# Antibody Fv variants against a Stappiaceae DUF4326 domain-containing protein

Target sequence: MTPKRIQMTRNKPWRCEAPEAVKVDRSTKWGNPFRIGDDMPGAPGVPMDAEDVCQCFELLTIPTLPVHELTDKDLACWCAPGAPCHADVLLKYANRCAGQSSADGEM

Starting Fv, numbered sequentially along each chain: VH: QITLKESGPTLVKPTQTLTLTCTFSGFSLSSGIIAISWIRQPPGKALEWLASILEFDSKLNNPSLKSRLTVTKDTSKNQVVLTMTNMDPVDTATYYCARGYEPDYTAYYFDIWGQGTLVTVSS VL: DIQMTQSPSSLSTSVGDRVTITCRASQDINNNLAWYQQKPGKAPKLLIYAADKLQSGVASRFSGSGSGTDFTFTISSLQPEDVATYFCQQQYFFPYTFGQGTKLEIK

Predicted starting complex, target first:
Amino acid sequence: MTPKRIQMTRNKPWRCEAPEAVKVDRSTKWGNPFRIGDDMPGAPGVPMDAEDVCQCFELLTIPTLPVHELTDKDLACWCAPGAPCHADVLLKYANRCAGQSSADGEM
Amino acid sequence: QITLKESGPTLVKPTQTLTLTCTFSGFSLSSGIIAISWIRQPPGKALEWLASILEFDSKLNNPSLKSRLTVTKDTSKNQVVLTMTNMDPVDTATYYCARGYEPDYTAYYFDIWGQGTLVTVSS
Amino acid sequence: DIQMTQSPSSLSTSVGDRVTITCRASQDINNNLAWYQQKPGKAPKLLIYAADKLQSGVASRFSGSGSGTDFTFTISSLQPEDVATYFCQQQYFFPYTFGQGTKLEIK
Repeated sequence: MTPKRIQMTRNKPWRCEAPEAVKVDRSTKWGNPFRIGDDMPGAPGVPMDAEDVCQCFELLTIPTLPVHELTDKDLACWCAPGAPCHADVLLKYANRCAGQSSADGEM
Repeated sequence: QITLKESGPTLVKPTQTLTLTCTFSGFSLSSGIIAISWIRQPPGKALEWLASILEFDSKLNNPSLKSRLTVTKDTSKNQVVLTMTNMDPVDTATYYCARGYEPDYTAYYFDIWGQGTLVTVSS
Repeated sequence: DIQMTQSPSSLSTSVGDRVTITCRASQDINNNLAWYQQKPGKAPKLLIYAADKLQSGVASRFSGSGSGTDFTFTISSLQPEDVATYFCQQQYFFPYTFGQGTKLEIK
């Protein structure tokens, strides 16, 4: 029962394989507002890559989201398998309380 | 009781590398949505944000200083380390570490600060 | 970078007076604005977050208002212990930037 990222595609109904998955693409509040290829905020002429948009998402967007609503849910997004994706950031923050004991106060 | 404390050298010569350590207690990066940030204040001037680091190693540096800054952490020791290369007299400032904490789904705000350490860059 | 401009740069007034300090952002920052108090030789202290929310443990004579680009910080009745430098800070987008400060003194 490990929540996972599900790739959405136009040719295959992902909901058949994961009926409880939550869409986290830009059509929802969970979408990443940072786009690959846009300039790094504060650094004109320096385009963001996939890792950069995920770092910006964690720093700037995660604190604005009720990530606990995604606990124990598979997340569906368009990102290719294995590519850096904000859905992986959401999985980490949403499941750290459910999948990892913090009773001993360790990080 | 939540605390942060900066440690490191107080005098650095031009061109040297500065390394500062922030040691925090009373919380962990996994206790909530928390960032540790470095912020400096030149004497008599405005505060300047330098860098932030989060639980899962996401890092963000002030673009004006990007190539000079490295931020790392050691979660087992509750420490965050700032390294700043090629120091210059204009970098003379009090250096603070601060907790960025998110209340009410708005943004990180710097709610707890260390006492600060004055770093003088002089030949 | 989002520039934060405070007014006035210094202010001298009497105990019991109402104090008003303004902060203008160079672009719309919604309500992502904080106010800090800094006494000489001390770290800043957070007073107001999200433009108008009072930080826990902060006296109720301090308040903030505004949204978008124009923000106001108020001390309803100045006390002797309020002598300090006050500054605003935007948390809307990195690099996070601070106002230059307003030095408050008592006549």

Every structure and effect on binding reported here came from computation, not experiment.

## CDR-L3

Relative to the starting design, light-chain F93T probably bound better. The phenylalanine had rested against target F34, P41 and L60, whereas threonine only grazed the latter two, and heavy-chain L60 picked up target C56. The smaller side chain may have let the surrounding interface settle. This candidate became the incumbent.

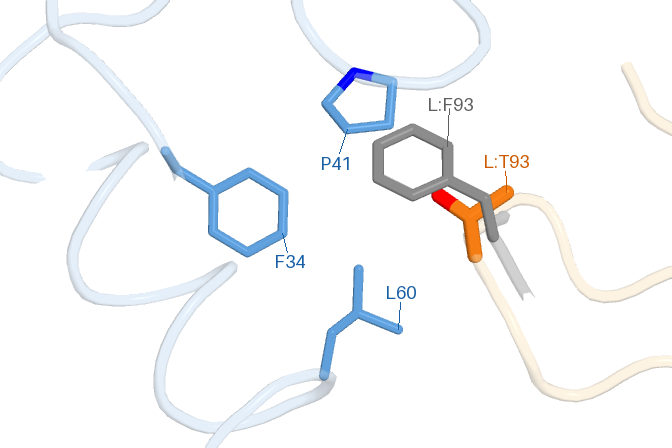
Light-chain F93T beside target F34, P41 and L60, with the old side chain gray, the new one orange and target residues blue. Each close-up shows one of several predicted models, with close polar atoms joined by dashes; the description keeps to bonds found in a majority of the models.

When the binder carried light-chain F94E, its predicted affinity fell sharply. F94 had covered target P41, C56 and L60, and the candidate could not be placed reliably. A carboxylate presumably suited this nonpolar patch poorly.

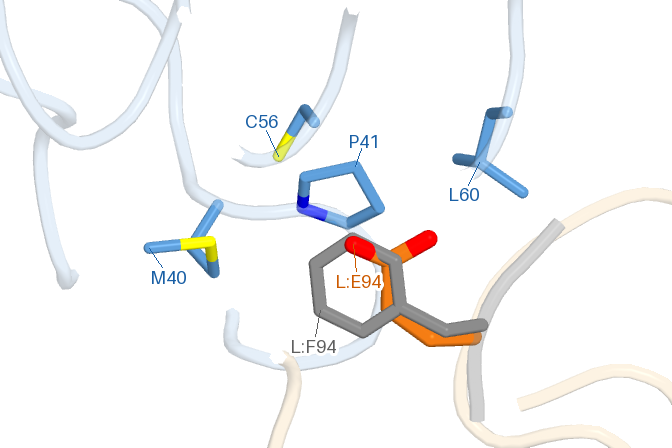
Light-chain F94E overlaid on the earlier pose, near target M40, P41, C56 and L60.

## The heavy-chain loops and neighboring CDR-L3

Seemingly, the heavy-chain S58I candidate's modelled affinity was far lower than the incumbent's. This CDR-H2 serine had fitted against target Q55 and E58 and hydrogen-bonded to E58. No dependable pose emerged for isoleucine, whose added bulk or missing hydroxyl could have been responsible.

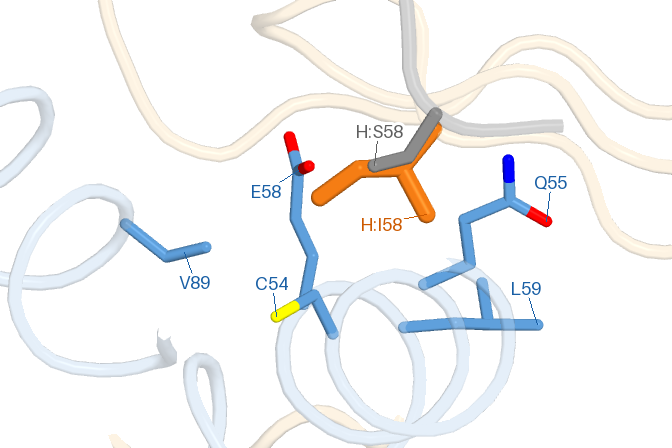
Heavy-chain S58I overlaid on the earlier pose, near target Q55, E58 and L59.

The predicted outcome of heavy-chain L29Q/L60S/Y105Q for engagement of the target was a loss. In the incumbent, heavy-chain L29 had brushed target R96, heavy-chain L60 had met target Q55, C56 and L59, and Y105 in CDR-H3 had lain along target T64, L65 and P66, hydrogen-bonding to H68. The new pose was uncertain. Lost nonpolar surface was a plausible cause, but no replacement could be singled out.

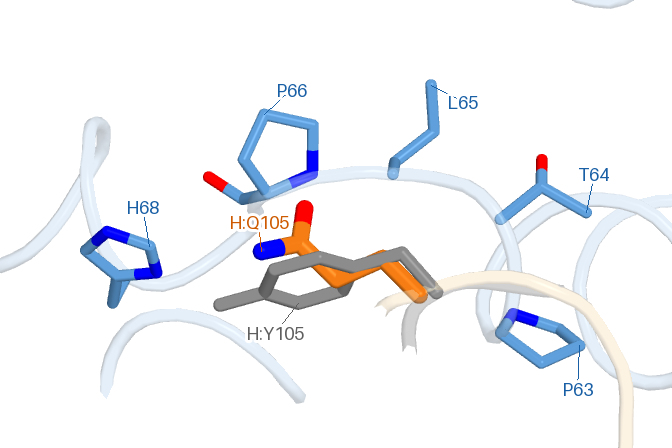
Heavy-chain Y105Q beside target T64, L65, P66 and H68.

Under heavy-chain Y105R/Y108L with light-chain F94Y, the modelled interface became neither appreciably stronger nor weaker. Arginine kept target T64 and P66 but lost L65 and the H68 hydrogen bond, while leucine kept target P63 but lost L59. The light-chain tyrosine met target M40 and P41 instead of P41, C56 and L60. Neither heavy-chain tyrosine therefore seemed indispensable in this combination. The incumbent stayed.

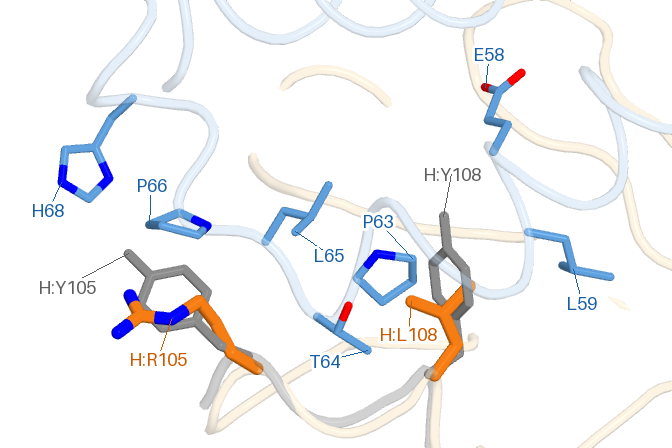
Heavy-chain Y105R/Y108L beside target L59, P63, T64 and P66.

## CDR-H2 and CDR-H1

With heavy-chain L54F in place, the binder was predicted to underperform the incumbent by a wide margin. The CDR-H2 leucine had sat against E58 and L59 on a target helix. The candidate had no reliable placement, and the ring may have been too large for that space.

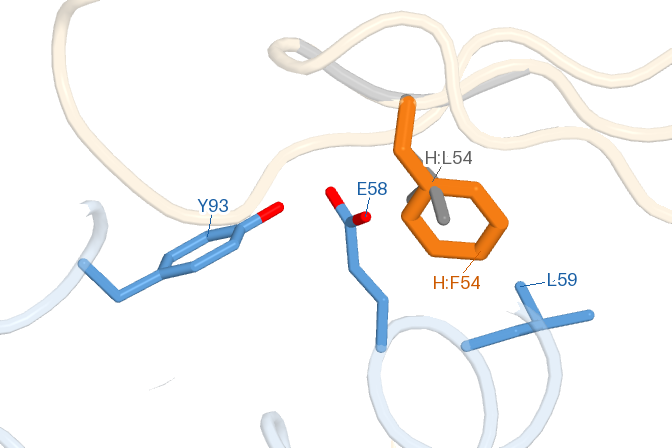
Heavy-chain L54F overlaid on the earlier pose, near target E58, L59 and Y93.

Relative to the incumbent, heavy-chain S31R/F56S/K59T was predicted to bind far worse. Of these residues, S31 had lacked a consistent partner and K59 had only skimmed target Q55, but F56 had leaned on target K92 and Y93. Removing that ring was the likeliest cause, although the combined replacements and an unresolved pose left this open.

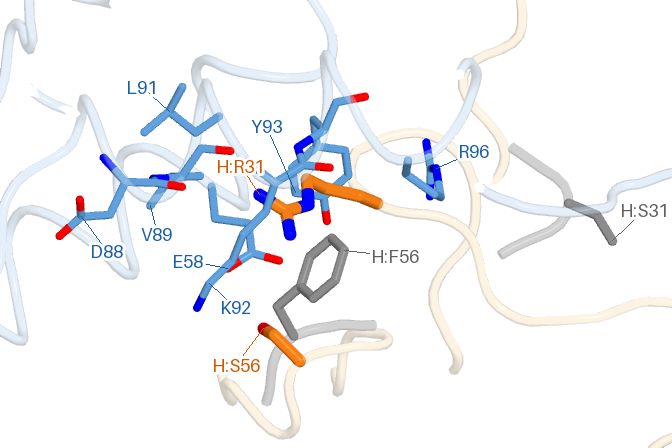
Heavy-chain S31R/F56S overlaid on the earlier pose, near target K92, Y93 and R96.

When the binder carried heavy-chain L54A, its computed affinity rose greatly. Alanine still touched target E58 and L59. The backbones of heavy-chain F56 and S58 now hydrogen-bonded to target E58, and that serine also reached target L59, although light-chain F94 lost target C56. Trimming the side chain apparently let CDR-H2 seat closer to the helix, consistent with the phenylalanine result. This candidate became the incumbent.

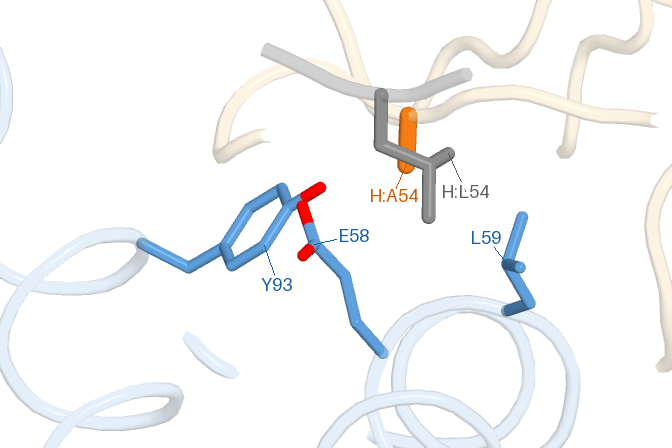
Heavy-chain L54A beside target E58, L59 and Y93.

The heavy-chain S30Y/A54N/L60Y candidate's predicted affinity seemed far lower than the incumbent's. The serine had grazed target R96 and C97, the alanine had met target E58 and L59, and the leucine had covered target C56 and L59. No trustworthy pose resulted. Every replacement added bulk, so crowding was plausible, particularly at heavy-chain position 54.

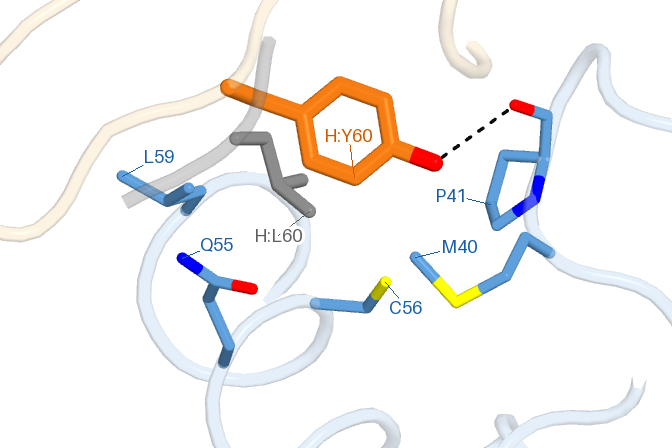
Heavy-chain L60Y beside target Q55, C56 and L59.

## CDR-H3 and the surrounding loops

For engagement of the target, the computed outcome of heavy-chain F56H/Y105L/A107Y was a large loss. The phenylalanine had contacted target K92, Y93 and R96, the tyrosine had spanned target T64 to P66 and bonded to H68, and the alanine had just reached target P63. The candidate's placement was doubtful. Reduced aromatic packing or crowding by the new tyrosine could each have contributed.

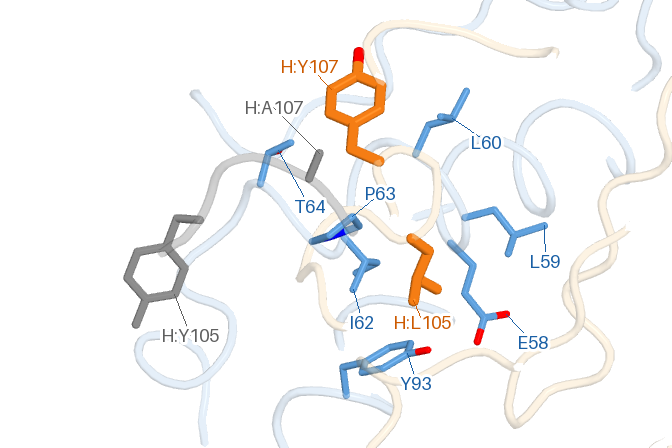
Heavy-chain Y105L/A107Y overlaid on the earlier pose, near target I62, P63 and T64.

Under heavy-chain Y105G/Y108F with light-chain T93D, the predicted interface became weaker. Glycine gave up the tyrosine's packing and its bond to target H68, only brushing target P63 and T64. Phenylalanine preserved the contacts with target L59 and P63, and aspartate remained at the fringe of target P41 and L60. Elsewhere, heavy-chain S30 gained a hydrogen bond to the target G99 backbone, and heavy-chain F56 lost target R96. The contacts pointed to Y105G, though it was not tested alone.

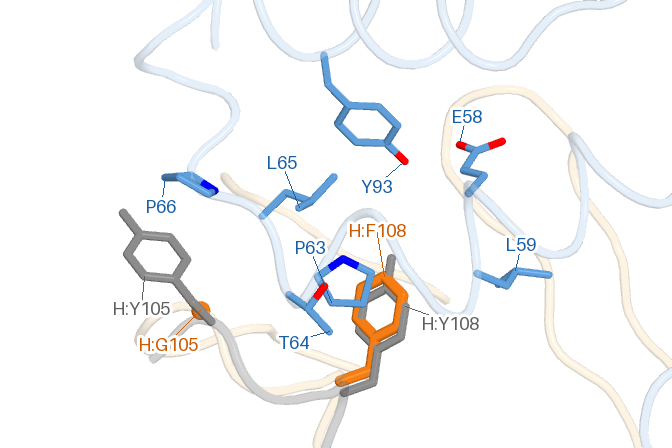
Heavy-chain Y105G/Y108F beside target L59, P63, T64 and P66.

With heavy-chain A107G in place, the modelled binder appeared roughly to match the incumbent. A glancing contact with target P63 became a hydrogen bond between the two backbones. Glycine's extra flexibility may have offset that gain, and the replacement was not kept.

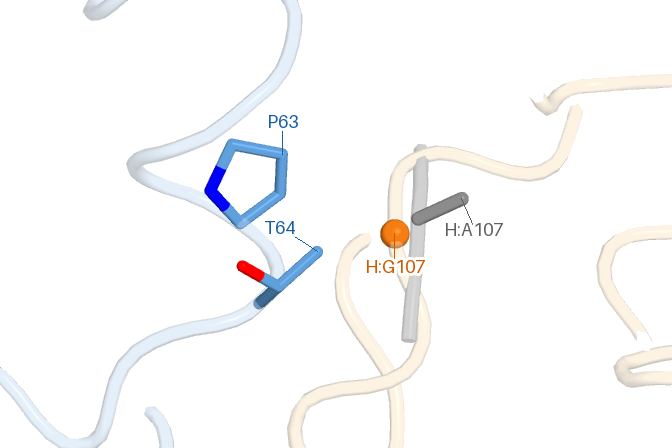
Heavy-chain A107G beside target P63 and T64.

Relative to the incumbent, heavy-chain S31A/A54L/E102V was expected to bind much worse. The new alanine had no stable partner, leucine retained target E58 and L59, and valine retained target P63. However, heavy-chain F56 and S58 lost their backbone bonds to target E58, and the serine lost target Q55, while light-chain F94 gained target P41. The broken bonds were those that had come with L54A, implicating the returning leucine.

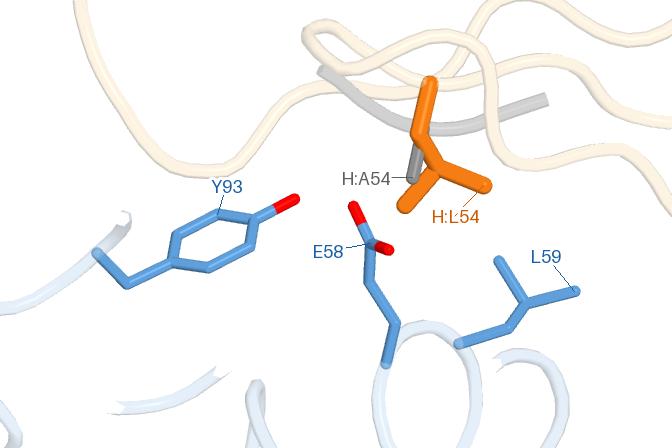
Heavy-chain A54L beside target E58, L59 and Y93.

When the binder carried heavy-chain E102S/A107V with light-chain F94L, its predicted affinity rose. Serine stayed against target P63 and added a hydrogen bond to its backbone, while valine merely skimmed target P63 and T64. Light-chain position 94 traded target L59 for P41, kept target L60 and formed a backbone-to-backbone bond with target G42. Heavy-chain L60 and Y105 gained packing against target L60 and H68, respectively, while light-chain Y96 lost target L60. The new hydrogen bonds may have helped, but credit could not be divided. All three replacements entered the incumbent.

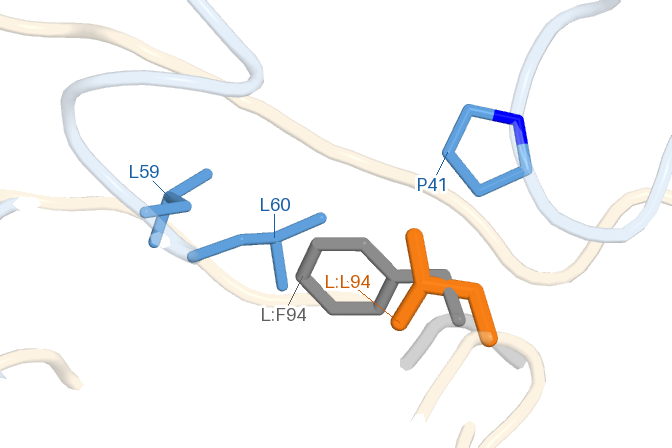
Light-chain F94L beside target P41, L59 and L60.

## CDR-H1 and CDR-L2

Seemingly, the candidate combining heavy-chain I33G/A35L with light-chain D52N had far lower computed affinity than the incumbent. Isoleucine had nestled among target I62, P63 and Y93, whereas glycine only grazed target R96. Heavy-chain position 35 still scarcely reached target L59, and light-chain position 52 still lacked a steady partner. The pose shifted, breaking the heavy-chain G32 backbone bond to target R96 and separating heavy-chain A54 from target L59 and heavy-chain F56 from its packing against target E58. The isoleucine had probably served as a hydrophobic anchor, though its effect was not isolated.

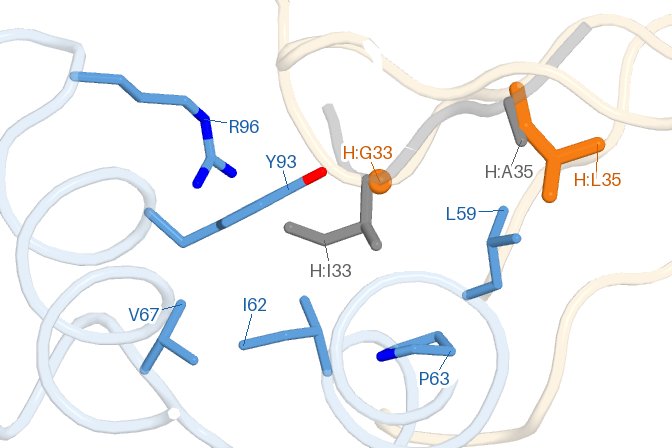
Heavy-chain I33G/A35L beside target L59, I62, P63, Y93 and R96.

The predicted outcome of heavy-chain S28F for engagement of the target was essentially no change. Serine had brushed target G99 and Q100, and the ring settled against G99. Backbone hydrogen bonds also appeared from heavy-chain G26 to target S101 and from heavy-chain T106 to target T64. These added contacts did not explain the flat result, and the incumbent stayed.

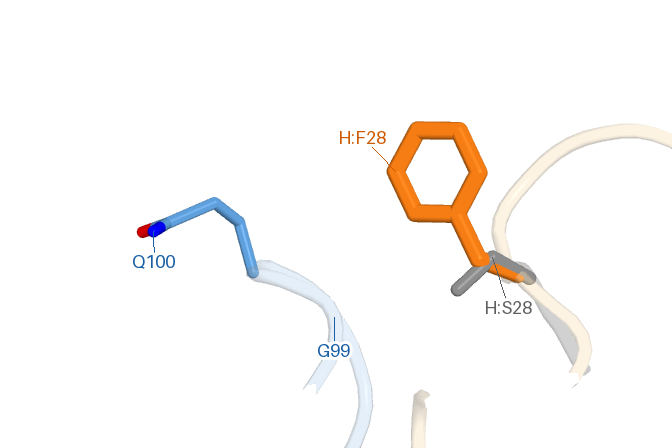
Heavy-chain S28F beside target G99 and Q100.

## The whole interface

The best design carried heavy-chain L54A/E102S/A107V and light-chain F93T/F94L, and was predicted to bind far better than the start.

Its sequence: VH: QITLKESGPTLVKPTQTLTLTCTFSGFSLSSGIIAISWIRQPPGKALEWLASIAEFDSKLNNPSLKSRLTVTKDTSKNQVVLTMTNMDPVDTATYYCARGYSPDYTVYYFDIWGQGTLVTVSS VL: DIQMTQSPSSLSTSVGDRVTITCRASQDINNNLAWYQQKPGKAPKLLIYAADKLQSGVASRFSGSGSGTDFTFTISSLQPEDVATYFCQQQYTLPYTFGQGTKLEIK

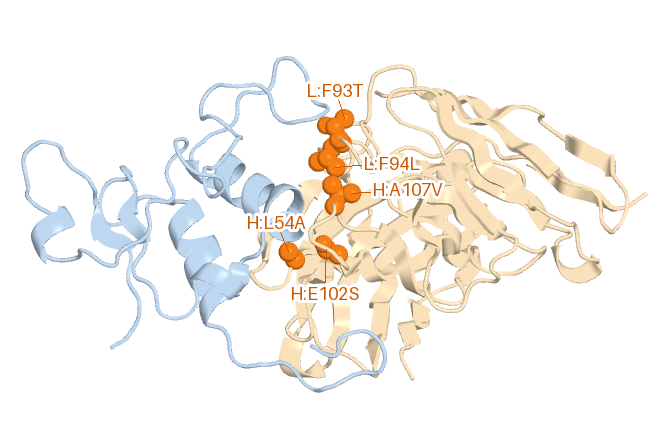
The final complex, with the target pale blue, the binder pale orange and side chains that differ from the start as orange spheres.

The predictions favored a close fit of CDR-H2 against target E58 and L59, with a small alanine at heavy-chain 54 and a hydrogen-bonding serine at 58. Combined replacements suggested a need for nonpolar support from heavy-chain I33, F56 and L60, beside the contacts that heavy-chain G32 and E55 made with target R96. Along target P63 to H68, the preferred design had a small hydroxyl at heavy-chain 102 and tyrosine at 105, although arginine at 105 was tolerated in one combination. Near target P41 and L60, the predictions favored threonine over phenylalanine at light-chain 93, and leucine or an aromatic residue at 94.

They disfavored bulk at heavy-chain 54, isoleucine at heavy-chain 58, negative charge at light-chain 94 and, less certainly, stripping the large side chains from heavy-chain 33, 56 or 105.